Mutating a minibinder against chorismate lyase

An arginine in a loop, followed by a leucine and a pair of prolines, marks one edge of a site on the chorismate lyase of Neisseriales. That enzyme is the target of a 76-residue minibinder. Every structure and every change in binding here is a computed prediction, unconfirmed by measurement.

Target: MIAHTPWHPSPPRLPPALLACLTERGSLTEHLIATGHPFGVTVVMQGMAEVAADEAQWLGLPPGSPAYVRHVLLTLSDTPVVAARSVTPPDATFWREVLERGGRSLGFTLFGELDDLERSPLAYCRAGDDHPLVRLARDAAGLHTPLQHLPARRSRFLRDGAPLIVAEAFLPTLERFLLS

Starting binder: MKKITFKEWKKIALKYVKDFQEEYGIDSDQYDKIKKLKDDDDFDDYLEEVEENLDEDDDEAVEVLYVEMLYFNLRP

Predicted structure:
Amino acid sequence: MIAHTPWHPSPPRLPPALLACLTERGSLTEHLIATGHPFGVTVVMQGMAEVAADEAQWLGLPPGSPAYVRHVLLTLSDTPVVAARSVTPPDATFWREVLERGGRSLGFTLFGELDDLERSPLAYCRAGDDHPLVRLARDAAGLHTPLQHLPARRSRFLRDGAPLIVAEAFLPTLERFLLS
Amino acid sequence: MKKITFKEWKKIALKYVKDFQEEYGIDSDQYDKIKKLKDDDDFDDYLEEVEENLDEDDDEAVEVLYVEMLYFNLRP
Repeated sequence: MIAHTPWHPSPPRLPPALLACLTERGSLTEHLIATGHPFGVTVVMQGMAEVAADEAQWLGLPPGSPAYVRHVLLTLSDTPVVAARSVTPPDATFWREVLERGGRSLGFTLFGELDDLERSPLAYCRAGDDHPLVRLARDAAGLHTPLQHLPARRSRFLRDGAPLIVAEAFLPTLERFLLS
Repeated sequence: MKKITFKEWKKIALKYVKDFQEEYGIDSDQYDKIKKLKDDDDFDDYLEEVEENLDEDDDEAVEVLYVEMLYFNLRP
């Protein structure tokens, strides 16, 4: 194993419209709504699942521990364009209640309704075949090979010391709406 | 997922490559190669040629990767 973090402080090289969207420090949801296409959220899975190897330390959990996970697809005109994964420790009651709000966009909640949040800087990668976000794209969005090198970002939110990781990967379908 | 026509795919692919080349100062012939494609058979020939000659560390490889990803996910 290379032992390098797959997440970098600099975004991958992308055309300007995609880059602006990926590096949006505010609400990604509002950026997508601004395209003018009907925005939607599809909840794929929500519940207990194993923490990913690159998440455990950030959440203060042992590797392989259970964590509370929410997987969604953000859609434009009913087409999946972003795969999103949120992860919090099982005992983070506040974050679990936030995540249990169903089909509501988490971005709206994080940037509009909550206060006293700390957020890490955004970090970026090109997510490969074994990444949970790529598996979400394949299994839930019906997307196929090649789904390597998806532009992805993540950050960690803290509230009263309780962590939440939010990660998003851009699906190739997003290009249809941003580059048309 | 809703499929798009070859012409619709080509429009998006050309815009991606053009915007990418302009942003990063890339001097590759991928835009011109894609512009000449008339149908799915031409695309198959194009992909075989570029994959055979492609330097995986080159910016050209990034262009081809996204063009290919868009094609196989939105076109037939």

All mutations are in the binder. Each design is built on and compared with the working design, the best so far, which is initially the starting binder.

Problem. True or false: with D59G+L74I, predicted binding weakens.

Solution. True, and greatly; no reliable bound structure emerges. In the binder's fourth helix, Asp59 forms a salt bridge with target Arg13, and Leu74 rests on target Thr173 and Arg176. Glycine removes the charge, and both replacements may unsettle the helix.

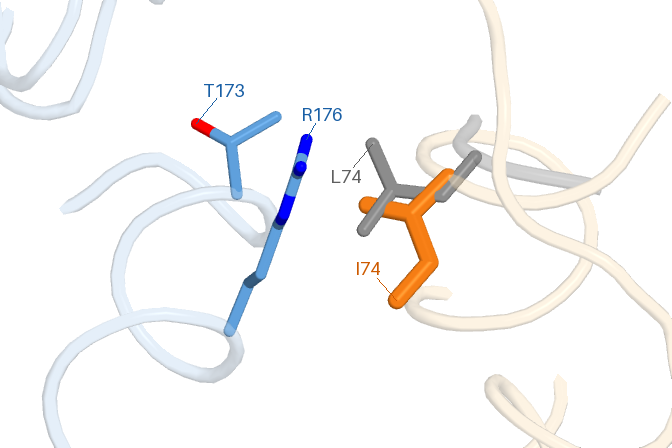
L74I beside target Thr173 and Arg176, with the old side chain gray, the new one orange and the target blue. Throughout, dashed lines are the polar contacts of just the one model drawn; the text follows the consensus of the predictions, so the two can differ.

Problem. Does I26V+E51L+E63N impair predicted binding?

Solution. No, it improves greatly, and this becomes the working design. Binder Glu63, in the fourth helix, has no lasting contact, whereas Asn63 hydrogen-bonds to target Arg126. Binder Val62 also gains contact with Arg126, and binder Tyr66 with target Pro172. Neither loop residue Val26 nor third-helix Leu51 touches the target steadily. The new bond may help, but its share is unknown.

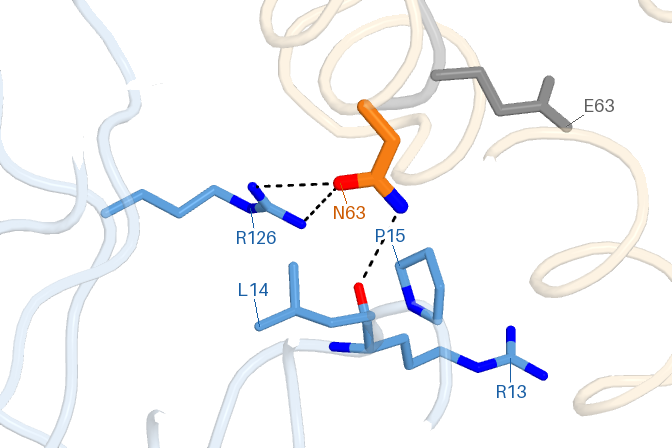
E63N near target Arg13 and Arg126.

Problem. Does I12E+V62F cost any predicted binding?

Solution. Yes, a great deal, leaving no dependable pose. Ile12, in the binder's first helix, packs against target Glu175, Arg176 and Leu179, where glutamate would put charge on a nonpolar contact. Phenylalanine may crowd binder Val62's place against target Arg126 and His149.

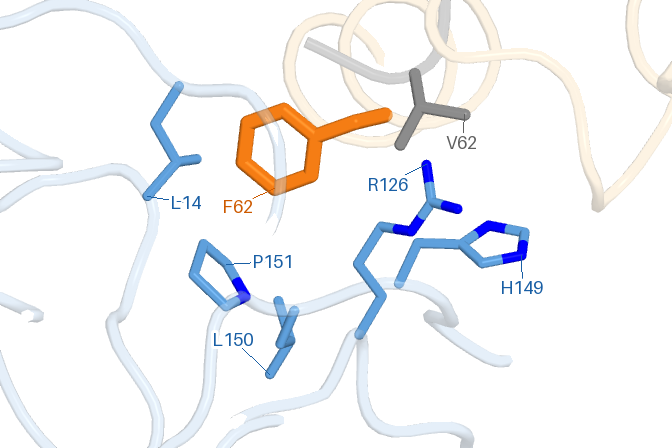
V62F near target Arg126 and His149.

Problem. Should D59E+M69R+L74F count as a predicted gain of binding?

Solution. No, it loses heavily, and its placement is uncertain. Binder Asp59 now pairs with target Arg126, while fourth-helix Met69 lies against target Leu147, Gln148, Leu150 and Pro172. Arginine brings charge to that mostly nonpolar patch, and the larger residues at 59 and 74 may fit poorly.

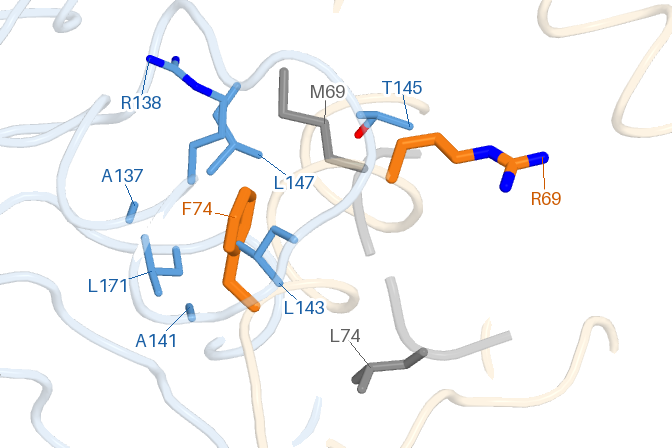
M69R+L74F near target Leu143, Leu147 and Leu171.

Problem. Could Y24E+L70W boost predicted affinity?

Solution. No, it likely falls sharply; the complex cannot be modelled confidently. Tyr24, in the binder's first helix, packs on target Arg13 and Leu14 and hydrogen-bonds to Leu14's backbone. Glutamate lacks that ring, and tryptophan may be too large where binder Leu70 meets target Pro172 and Thr173.

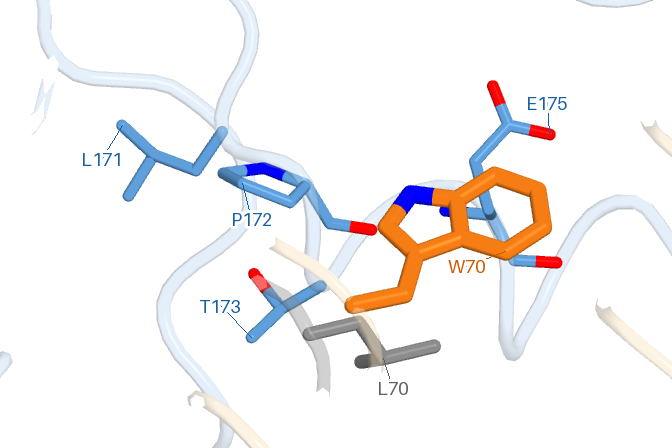
L70W beside target Pro172 and Thr173.

Problem. True or false: I12L+F20A weakens predicted binding.

Solution. True, by a wide margin, with no trustworthy pose. Phe20, in the binder's first helix, covers target Arg13, Leu14 and Pro15, a surface alanine probably cannot fill. Leucine also reshapes the contact made by binder Ile12.

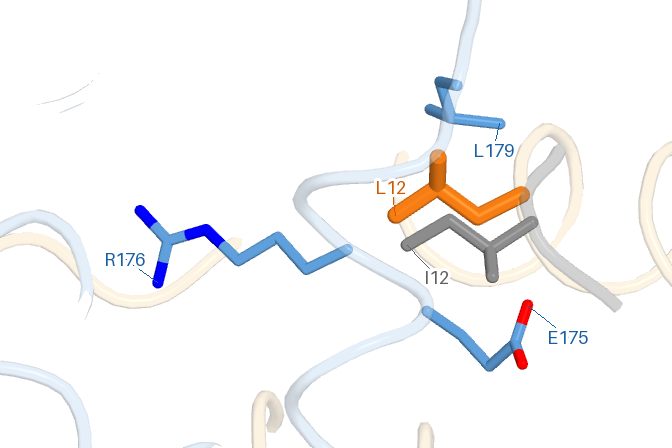
I12L beside target Glu175, Arg176 and Leu179.

Problem. Does I12A+F20Y impair predicted binding?

Solution. Yes, severely, and no clear binding mode remains. Alanine shortens the binder side chain reaching target Leu179, while tyrosine adds a hydroxyl to the ring against target Leu14 and Pro15. Either could be responsible.

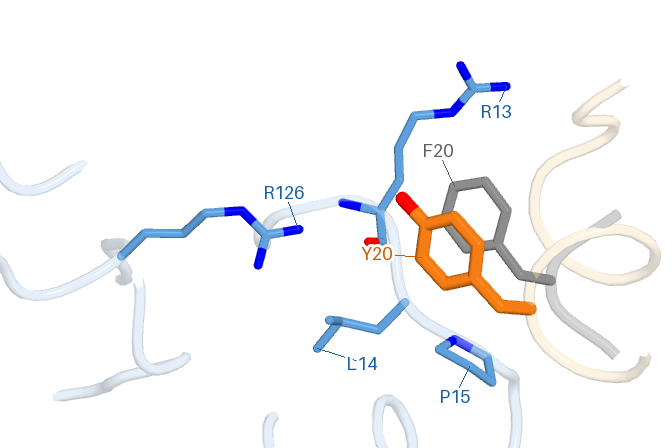
F20Y near target Arg13, Leu14 and Pro15.

Problem. Does D59E+Y66L cost any predicted binding?

Solution. Yes, the loss is large and the pose unresolved. Binder Tyr66 sits among target Leu18, Leu150, Pro151 and Pro172 and hydrogen-bonds to the backbone of target Phe170 and Leu171. Leucine's side chain cannot supply such bonds, and glutamate at 59 may misalign the salt bridge.

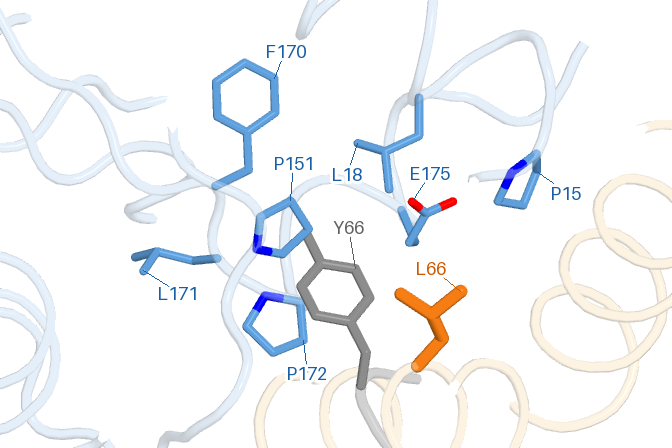
Y66L near target Pro151, Phe170 and Leu171.

Problem. Is F20P+F72K a predicted gain-of-binding variant?

Solution. No, it fares far worse and finds no convincing pose. Proline removes binder Phe20's ring and probably distorts the first helix. Binder Phe72, in the fourth helix, only grazes target Thr145, so contacts say little about the lysine.

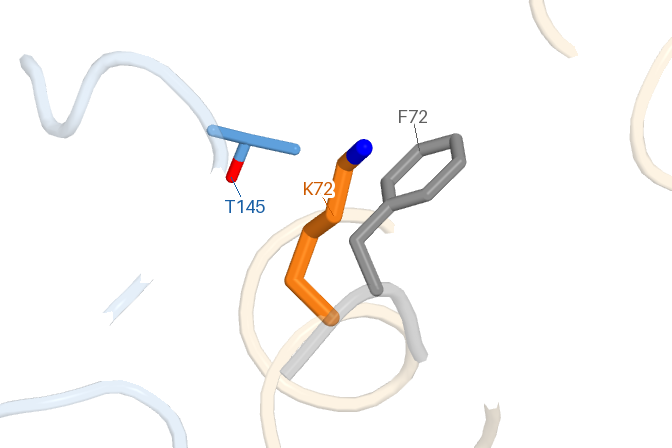
F72K beside target Thr145.

Problem. Could K2S+Y16Q+D59N raise predicted affinity?

Solution. No, it likely drops steeply, without a settled pose. Glutamine removes the first-helix ring that binder Tyr16 lays on target Pro15, Leu18 and Glu175, and asparagine cancels binder Asp59's salt bridge. Binder loop residue Lys2 bonds to target Arg176 through its backbone, which serine could preserve while removing a like charge.

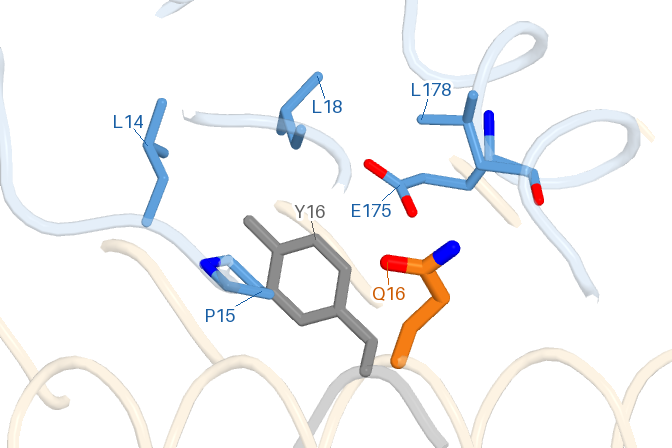
Y16Q near target Pro15, Leu18 and Glu175.

Problem. True or false: V67I+N73D weakens predicted binding.

Solution. False; it improves, and this becomes the working design. In the binder's fourth helix, Ile67 reaches target Glu175, where valine makes no steady contact. Binder Asp73 keeps asparagine's contacts with target Leu143 and the His144 backbone, and adds hydrogen bonds to target Thr145. A carboxylate suits backbone amides and hydroxyls, which may offset some packing lost nearby, though either mutation could drive the gain.

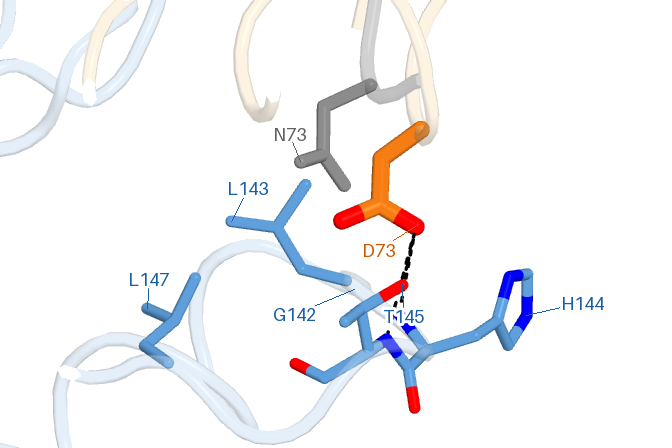
N73D beside target Leu143, His144 and Thr145.

Problem. Does F20Y+F72Y impair predicted binding?

Solution. Yes, greatly, with no credible bound arrangement. Both binder rings gain hydroxyls, one by target Arg13 to Pro15 and one by target Thr145, which it now rests on. Burying an unpaired hydroxyl may be costly.

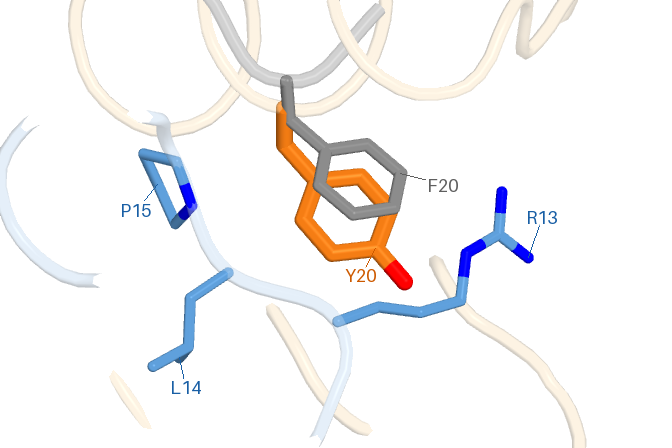
F20Y beside target Arg13, Leu14 and Pro15.

Problem. Does F20Y+E23Q cost any predicted binding?

Solution. Yes, a lot. Yet binder Tyr20 keeps phenylalanine's contacts, and first-helix Gln23 touches target Pro16 as glutamate does. The losses lie in the binder's fourth helix: Asn63's bond to the target Arg13 backbone, Tyr66's packing on target Phe170 and Ile67's on target Glu175. The effect may be indirect.

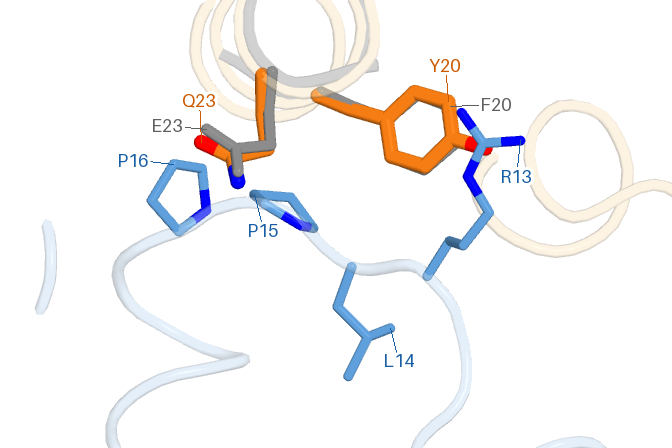
F20Y+E23Q along target Arg13 to Pro16.

Problem. Should K2A+F20Y be considered a predicted gain of binding?

Solution. No, it loses badly, and the pose is doubtful. Alanine could retain binder Lys2's backbone bond to target Arg176. Suspicion falls on the recurring tyrosine beside target Leu14, although it is never tested alone.

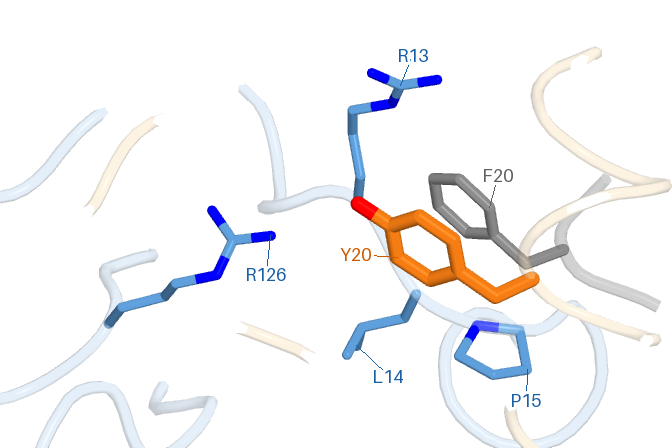
F20Y near target Arg13, Pro15 and Arg126.

Problem. Could E23Q+F72Y strengthen predicted binding?

Solution. No, it likely weakens greatly, with no secure placement. Binder Glu23 and Phe72 touch target Pro16 and Thr145 respectively. These modest contacts do not explain why such mild changes cost so much.

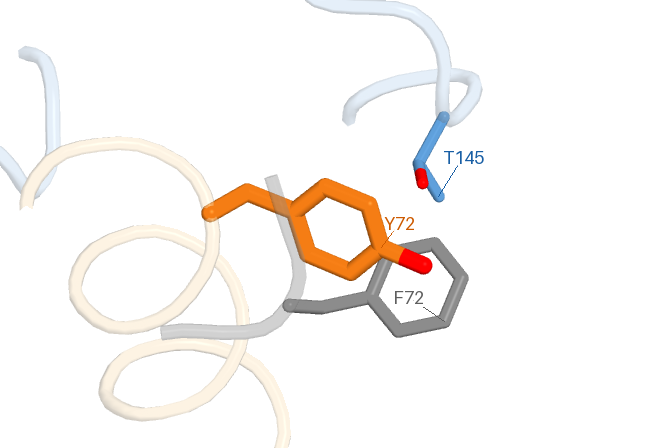
F72Y beside target Thr145.

Problem. True or false: E8D+Y24L+E56I weakens predicted binding.

Solution. True, markedly, and no firm pose results. Leucine lacks binder Tyr24's ring and the hydroxyl suited to the target Leu14 backbone. Binder loop residue Glu56, against target His149, may also matter; first-helix Glu8 has no stable contact here.

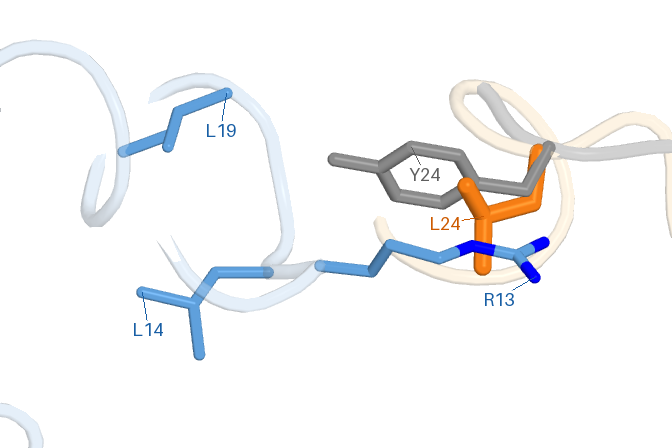
Y24L beside target Arg13 and Leu14.

Problem. Does Y16W+Y66I impair predicted binding?

Solution. Yes, heavily, and the binder shifts. Its Trp16 loses tyrosine's hold on target Pro15, Leu18 and Glu175. Its Ile66 merely brushes target Gln148 and His149, giving up tyrosine's packing and backbone bonds. Hydrophobicity alone seems insufficient for this pair.

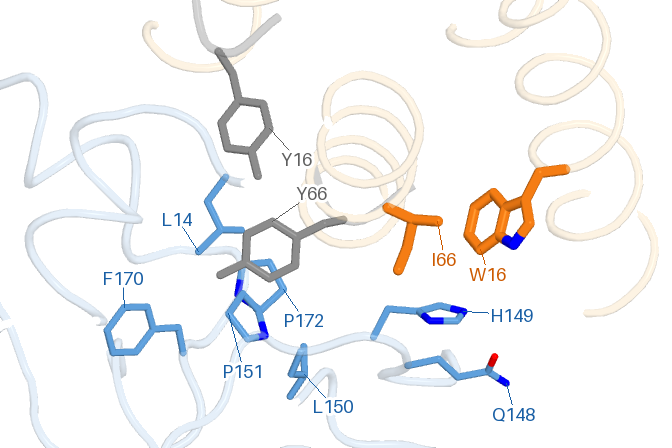
Y16W+Y66I near target Gln148, His149 and Phe170.

Problem. Does E23G+L54I cost any predicted binding?

Solution. No, it gains, and this becomes the working design. Binder Gly23 gives up glutamate's contact with target Pro16, and loop residue Ile54 loses leucine's faint touch on target His149. Binder Met69 gains target Pro146, while binder Met1 and Phe72 shed contacts. These changes do not explain the improvement.

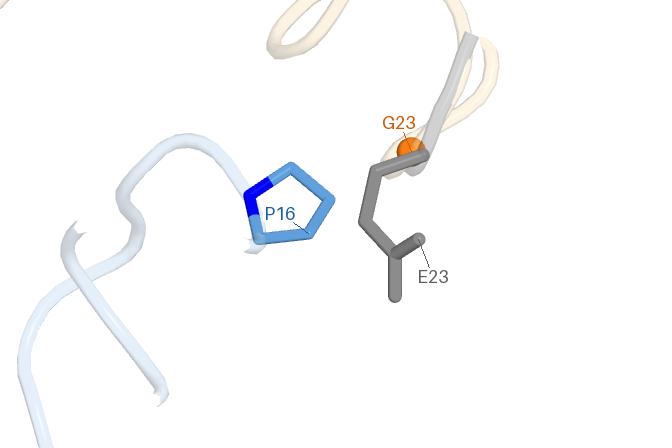
E23G beside target Pro16.

This design is the best overall, predicted to bind far better than the start, with a confidently modelled interface. It carries E23G+I26V+E51L+L54I+E63N+V67I+N73D.

Final binder: MKKITFKEWKKIALKYVKDFQEGYGVDSDQYDKIKKLKDDDDFDDYLEEVLENIDEDDDEAVNVLYIEMLYFDLRP

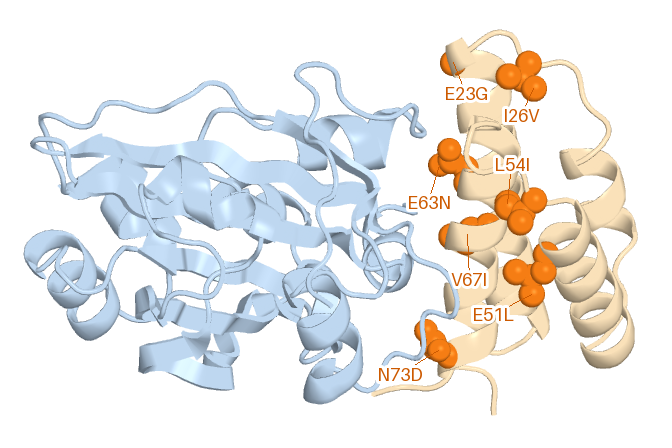
The final complex, with the target pale blue, the binder pale orange and mutated side chains as orange spheres.

Because mutations always come in groups, the lessons for single positions are inferences. On the binder's first helix, the predictions favor Tyr16, Phe20 and Tyr24 along the target's Arg13 to Leu18 stretch, and nonpolar Ile12 against target Leu179. On the fourth helix they favor Tyr66, combining broad packing with bonds to the target's Phe170 and Leu171 backbone, surrounded by aliphatic or methionine side chains at 62, 67, 69, 70 and 74.

The favored polar binder residues are short: Asp59 pairing with target Arg126, Asn63 bonding to the target Arg13 backbone, and Asp73 to the target His144 backbone. The predictions argue against replacing the interface aromatics, even phenylalanine with tyrosine, putting charge at 12 or 69, and adding bulky rings at 62, 70 or 74.